# Designing a minibinder against a proteasome alpha subunit

The binder covers a mostly helical surface on proteasome subunit alpha from Jonesia denitrificans, where small alanines lie among leucines, tyrosines, threonines and positively charged arginines. All structures here, and all judgments of whether binding rises, falls or holds, are computed rather than measured.

Target sequence: MSMPFYISPEQLMADRADYARKGIARGRAVIVATCTEGIVFATENHSQALHKISEIYDRIGFAAVGKYNEFEALRVAGIRYADLRGYSYDRSDVTARALAHAYAQTLGTAFTTESKPMEVEVVVAELGHDASRDEIYHLSYDGSVAQEHGCVVIGGDQDTIDAVFRSSWEPTMSLADTLTAITQALSQPPQKDAEHTMVTPAPTYEAALLDRSRPRRTFRRLTVTDFVPSTQGTRS

Starting binder, 64 residues: MTQEELDKIIADYIAQGKKYMTPNFFEVEKKALLDSKGLKTTKQQEEVLDVALLQLLVWQVKAE

Structure prediction before any mutation:
Amino acid sequence: MSMPFYISPEQLMADRADYARKGIARGRAVIVATCTEGIVFATENHSQALHKISEIYDRIGFAAVGKYNEFEALRVAGIRYADLRGYSYDRSDVTARALAHAYAQTLGTAFTTESKPMEVEVVVAELGHDASRDEIYHLSYDGSVAQEHGCVVIGGDQDTIDAVFRSSWEPTMSLADTLTAITQALSQPPQKDAEHTMVTPAPTYEAALLDRSRPRRTFRRLTVTDFVPSTQGTRS
Amino acid sequence: MTQEELDKIIADYIAQGKKYMTPNFFEVEKKALLDSKGLKTTKQQEEVLDVALLQLLVWQVKAE
């Protein structure tokens, strides 16, 4: 009945969760937040080819952290799912809620039945006609799903970044002010070994907006000029 | 439909999807299969079939 080297079901699940969390924590954080102009997604990303932020459908965006090959498969599958649903039914039948539920089940099945969990966390967001109707779903590696209210941080030192971001963000802020809050929060990596001549390269951001002023194809990528903060920096 | 009928539909979806490597017709084949068997779905059963579709699509992307 017992094996020479028993690992309880609880310990096995804890070990799998720890494996997935460590893989995700090595990645750079992503912030997804409501603002007046829509839903903004941003992350530090030095790759021009390996995007963490993508369009899914008319009013639906995707962000992920963790192992690229794994979340890339989820992204492509999500796009194909949305296209099939929109073609077969009404385009309005494609919702982030349904996609997030299906993603959560897929992640949960992998977590419990495959040789290792998928080392990813995913956000699926749907643009509302106003900020109060924005929907942001956070999918964890274990298949849990949460609807977040207004913003979410995934990956990196996410508790620290979340605290900093929420200290200066409100959902009624402009895109420009929100991007300023995002870059401030994302610049919190306290690596203080020896601070002699080490020069840290300027961060490169990957960012996009589900743009509330558009009736369709709301997703658009943001450029460096969108990240130029206002120099009038009046803070209250 | 019954849970046993749902399980068989899902198994048929997955087998057909893997055999043909053609996700674009998945919804048409679902409808045709349900119609040929005289089966109707609840809203909850449609959600389960929806999960199966996404799982098949993930599998196909990884196989490419």

The starting binder, our first lead, touches the target mainly through helix 3. Its Leu54, Leu57, Val58 and Val61 surround the target's Ala77, while its Asp50 and Glu64 form salt bridges with the target's Arg85 and Arg80, respectively.

1. V28A and K30E alter helix 2, and L39F alters a loop. The binder's Val28 and Leu39 have no stable target contact, while its Lys30 sits near the target's like-charged Arg85. The predicted verdict is a loss. None of the new side chains engages the target, and the binder's Val51 and Gln55 lose packing against the target's Ala102 and Thr106. That may outweigh contacts gained elsewhere, but no single mutation can be blamed.

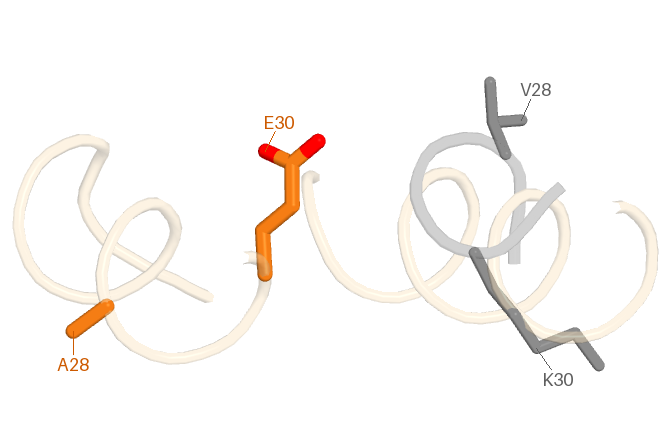
K30E and V28A, with the old binder overlaid on the new pose, old side chains gray and new ones orange; target residues, blue in close-ups, are too distant to appear. Here and below, any dashes link polar atoms that lie close in one sampled model; the discussion ignores those that don't recur across predictions.

2. P23I replaces a helix 2 proline that grazes the target's Leu84. This variant's modelled binding parallels that of the current lead. Isoleucine rests against the target's Arg80 and Leu84, but the extra contact apparently adds little, and the mutation is not kept.

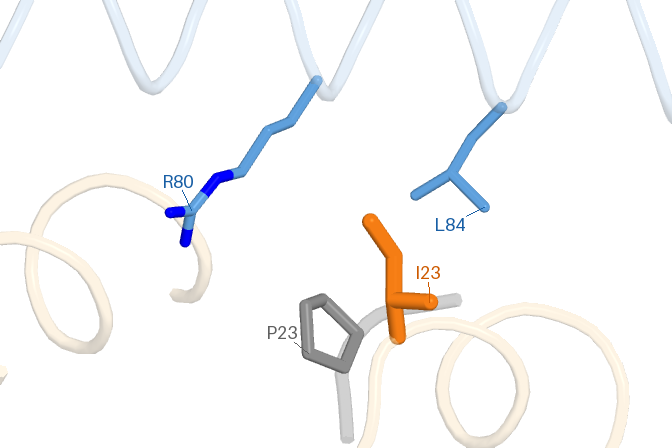
P23I beside the target's Arg80 and Leu84.

3. L54T and Q55N change helix 3, where the binder's Leu54 nestles among the target's Ala77, Leu99, Ala102 and Tyr103, and the binder's Gln55 meets the target's Thr106. With both, the binder is predicted to hold the target far less firmly. No reliable bound arrangement emerges. A small polar threonine probably fills the hydrophobic pocket poorly, although the asparagine may share responsibility.

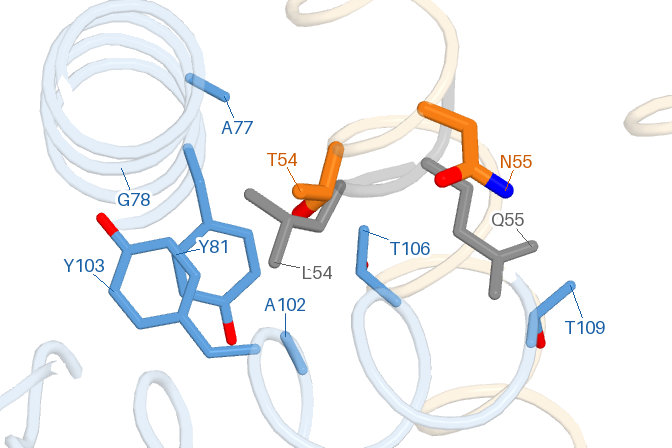
L54T and Q55N with the target's Ala77, Gly78, Tyr81, Ala102, Tyr103, Thr106 and Thr109.

4. P23L and Q55H replace the proline near the target's Leu84 and the glutamine against its Thr106. By the model's reckoning, this variant is a weaker binder than the current lead. Leucine finds no lasting partner and histidine only brushes the target's Thr106, so looser packing is a possible cause.

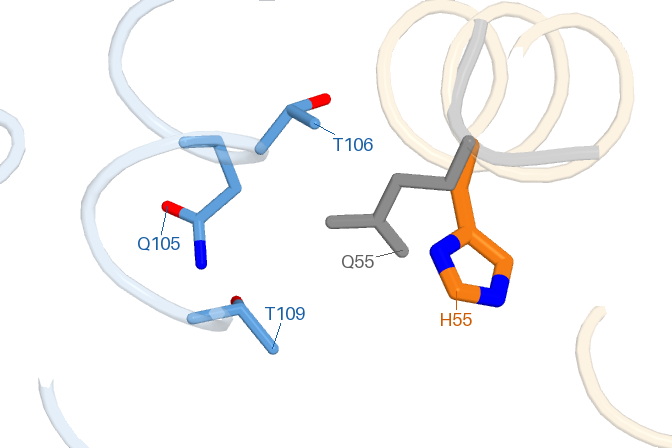
Q55H with the target's Gln105, Thr106 and Thr109.

5. K30D reverses the binder's charge near the target's Arg85. For this variant, binding is expected to deteriorate. The aspartate hydrogen-bonds to the target's Ser88, and the binder's Lys31 and Ala32 reach the target's Tyr89. Meanwhile, helix 3 loses contact with the target's Leu99 and Thr106, suggesting that the binder shifts at the expense of central packing.

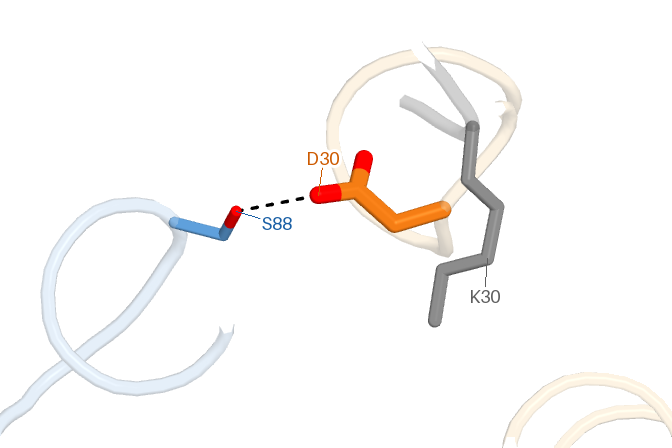
K30D and the target's Ser88, with the old binder overlaid on the new pose.

6. P23N and Q55S put small polar residues at the positions beside the target's Leu84 and Thr106. The computed verdict is neutral, and the lead stays. Both new side chains touch the target only lightly, and a little packing disappears elsewhere. The binder's Gln55 therefore seems dispensable, at least in this pairing.

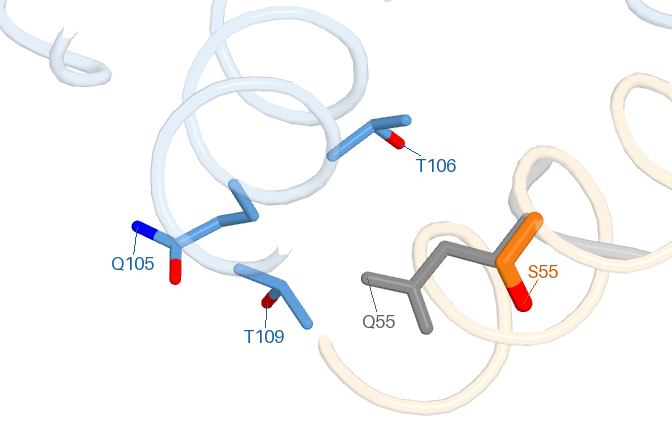
Q55S with the target's Gln105, Thr106 and Thr109.

7. N24Y, E27L and Q55H come together. In helix 2, the old asparagine touches the target's Leu84 and the glutamate skims its Arg85, Ser88 and Tyr89; in helix 3, the glutamine meets its Thr106. The variant's predicted binding falls short of the current lead's. Tyrosine and leucine both contact the target's Leu84, and histidine hydrogen-bonds to its Thr106. These plausible contacts do not explain the loss.

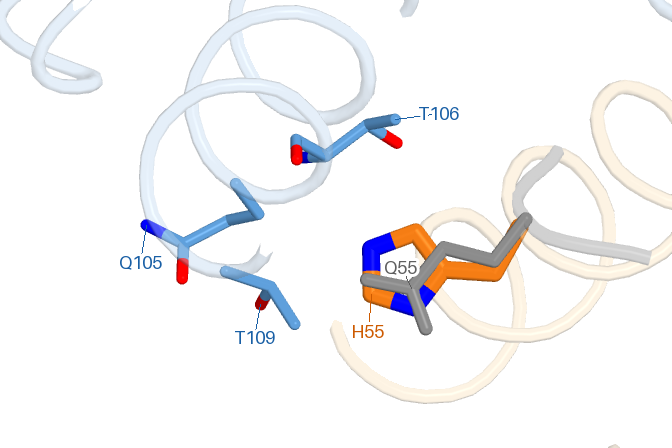
Q55H in the triple variant, with the target's Gln105, Thr106 and Thr109.

8. I10Q in helix 1 and L34N in helix 2 replace hydrophobic residues that lack lasting target contacts. With these mutations, the modelled binder holds the target about as firmly, and neither is kept. The glutamine stays off the interface and the asparagine grazes the target's Tyr89. Contacts added elsewhere, including one between the binder's Val58 and the target's Leu74, bring no evident benefit.

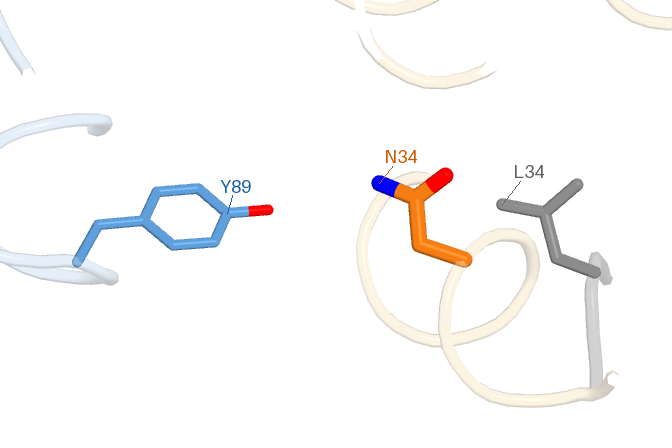
L34N and the target's Tyr89, with the old binder overlaid on the new pose.

9. K62M replaces a lysine near the end of helix 3 that lies against the target's Ala73. The model rates this variant a stronger binder, and it becomes the current lead. Methionine keeps that contact, and the binder's Glu47 now meets the target's His101. An uncharged side chain probably suits the nonpolar alanine better than lysine does.

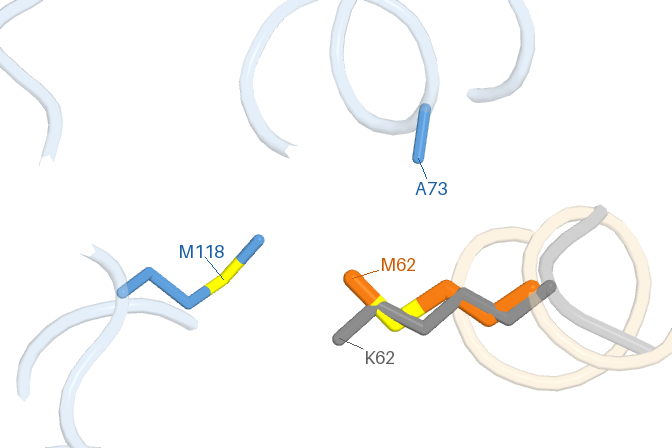
K62M with the target's Ala73 and Met118.

10. E27L and K30F make helix 2 more hydrophobic. In the current lead, the glutamate skims the target's Ser88 and Tyr89, while the lysine hydrogen-bonds to that tyrosine and remains near the target's Arg85. Binding is predicted to deteriorate sharply. Leucine lies against the target's Leu84, Arg85, Ser88 and Tyr89, but phenylalanine finds no partner. Losing the lysine's hydrogen bond, and another between the binder's Gln60 and the target's Arg80, may contribute.

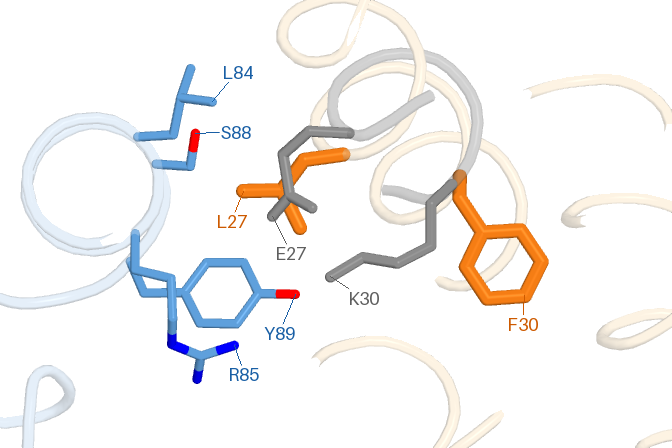
E27L and K30F with the target's Leu84, Arg85, Ser88 and Tyr89.

11. E29R reverses a helix 2 charge that has no stable target contact. The computed verdict is a probable loss. Arginine makes no lasting contact either, so the interface offers no explanation.

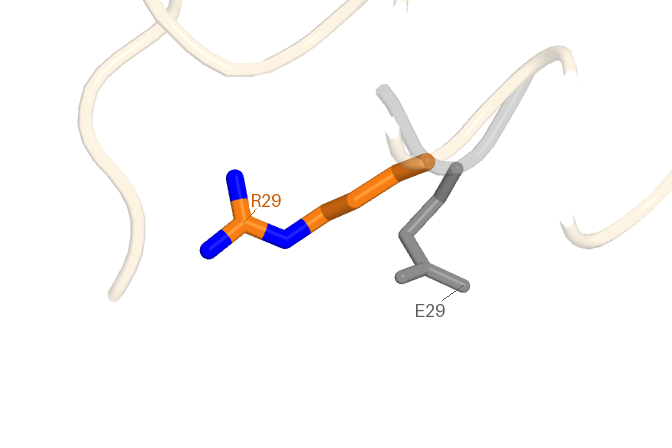
E29R, with no target residue near enough to draw.

12. E27W puts a large aromatic residue in place of the glutamate skimming the target's Ser88 and Tyr89. In predicted binding, this variant outperforms the current lead and replaces it. Tryptophan spreads across the target's Leu84, Arg85 and Tyr89 and hydrogen-bonds to its Ser88. A broad ring bearing a hydrogen-bond donor seems well suited to this partly polar patch.

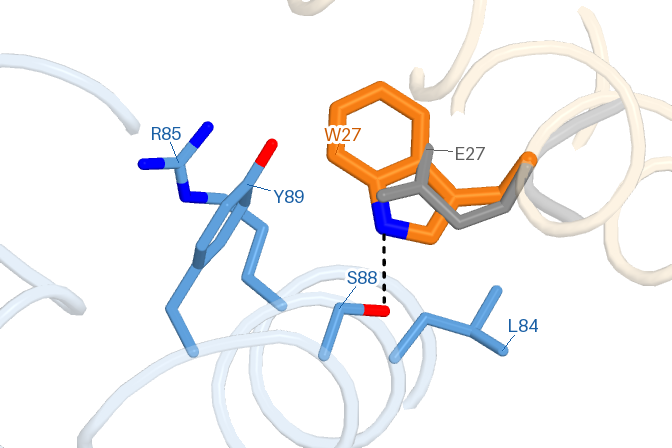
E27W with the target's Leu84, Arg85, Ser88 and Tyr89.

13. K43Y and L53V alter helix 3, and E64W alters the binder's last residue. The lysine sits near the target's like-charged Arg97, the leucine contacts its Tyr81 and Leu84, and the glutamate pairs with its Arg80. With these mutations, the binder is expected to grip far less firmly. The model cannot place it with confidence. Reduced packing and a lost salt bridge are plausible causes, but their effects cannot be separated.

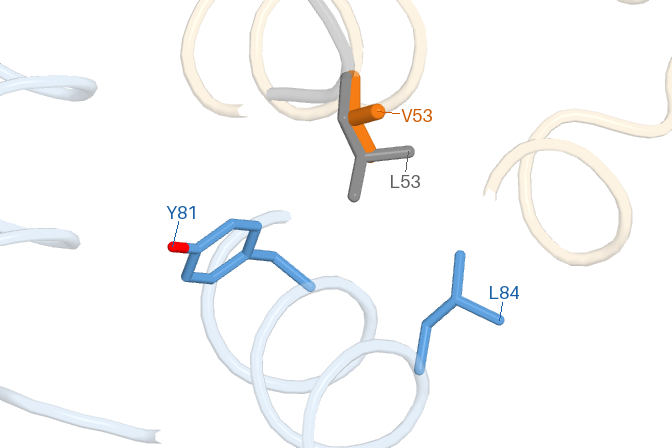
L53V with the target's Tyr81 and Leu84.

14. W27K and K30E replace the tryptophan on the target's patch around Ser88 and the lysine hydrogen-bonded to its Tyr89. By the model's reckoning, this is a stronger binder, and it becomes the current lead. Neither new side chain holds a target contact. Instead, the binder's Thr22 hydrogen-bonds to the target's Glu114, and the binder's Phe25 meets the target's Thr109. Helix 2 appears to settle on a different patch, perhaps outweighing the contacts lost, which include those of the binder's Glu47 and Gln60.

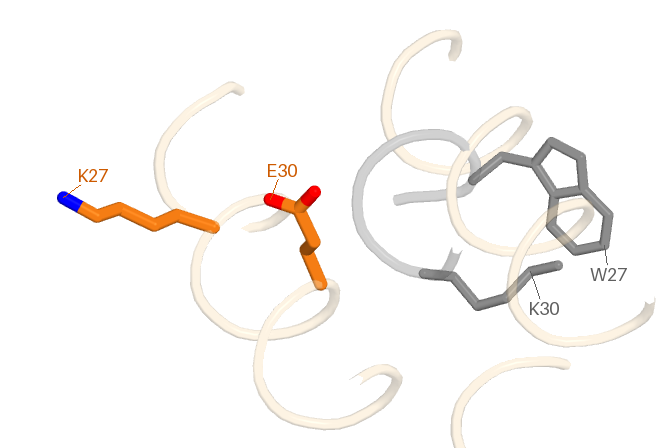
W27K and K30E, with the old binder overlaid on the new pose and no target residue near enough to draw.

15. I10Q now comes alone, at a helix 1 position still without stable target contact. For this variant, computed binding deteriorates greatly. The glutamine stays off the interface, yet the binder's Thr22 and Phe25 lose their contacts, and new salt bridges to the target's Arg85 and Arg97 do not compensate. Isoleucine may support the helix arrangement this pose needs, which would fit the mutation being tolerated alongside L34N in the starting design.

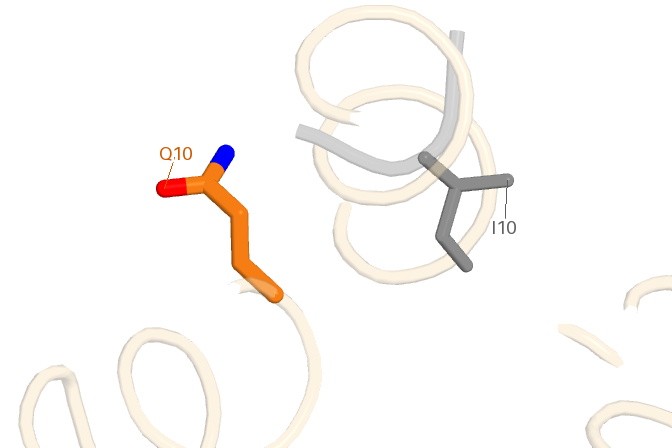
I10Q, with the old binder overlaid on the new pose and no target residue near enough to draw.

16. Q3N changes a helix 1 residue with no lasting target contact. In helix 2, V28A and E29F replace a valine resting on the target's Thr109 and a glutamate grazing it. The predicted verdict is a slight gain, and all three are kept. Alanine lightly touches the target's Thr109 and Thr113, while the other new residues find no steady partner, leaving the gain unexplained.

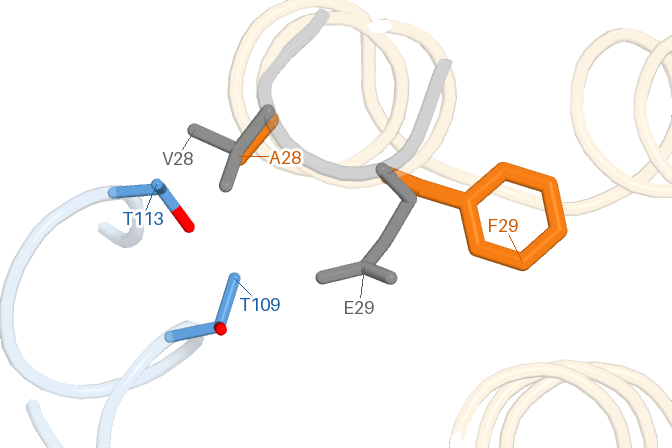
V28A and E29F with the target's Thr109 and Thr113.

The best design overall comes from trial 16 and differs from the start by Q3N, E27K, V28A, E29F, K30E and K62M. It is predicted to bind far better than the starting binder, with a confidently modelled interface.

Final sequence: MTNEELDKIIADYIAQGKKYMTPNFFKAFEKALLDSKGLKTTKQQEEVLDVALLQLLVWQVMAE

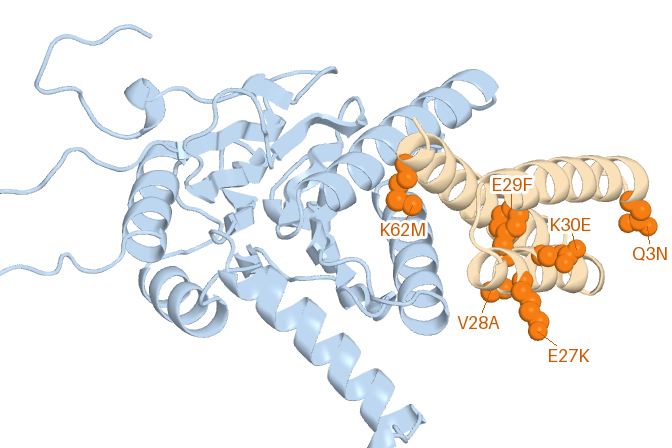
The final complex, with the target pale blue, the binder pale orange and side chains that differ from the start as orange spheres.

The predictions favor a hydrophobic face on binder helix 3. Its Leu54 fills the pocket formed by the target's Ala77, Tyr81, Leu99, Ala102 and Tyr103, flanked by the binder's Val51, Leu53, Leu57, Val58 and Val61, with methionine preferred to lysine at position 62. Acidic binder residues border this face: Glu47, Asp50 and Glu64 meet the target's His101, Arg85 and Arg80, respectively.

In the favored pose, the binder's Thr22, Asn24, Phe25 and Trp59 add hydrogen bonding and packing along the target's stretch from Thr109 to Glu114. Tryptophan at binder position 27 helps in the earlier pose, but Lys27 paired with Glu30 is predicted to do better, although an acid at position 30 fares poorly in the other settings tried.

The predictions argue against combinations that shrink the binder's Leu53 or Leu54 or remove its Glu64, against pairing E27L with K30F, and against glutamine at position 10 in the favored pose. Both variants carrying Q55H also fall behind. Added peripheral contacts do not reliably improve predicted binding, so each mutation needs judging in the context of the whole interface.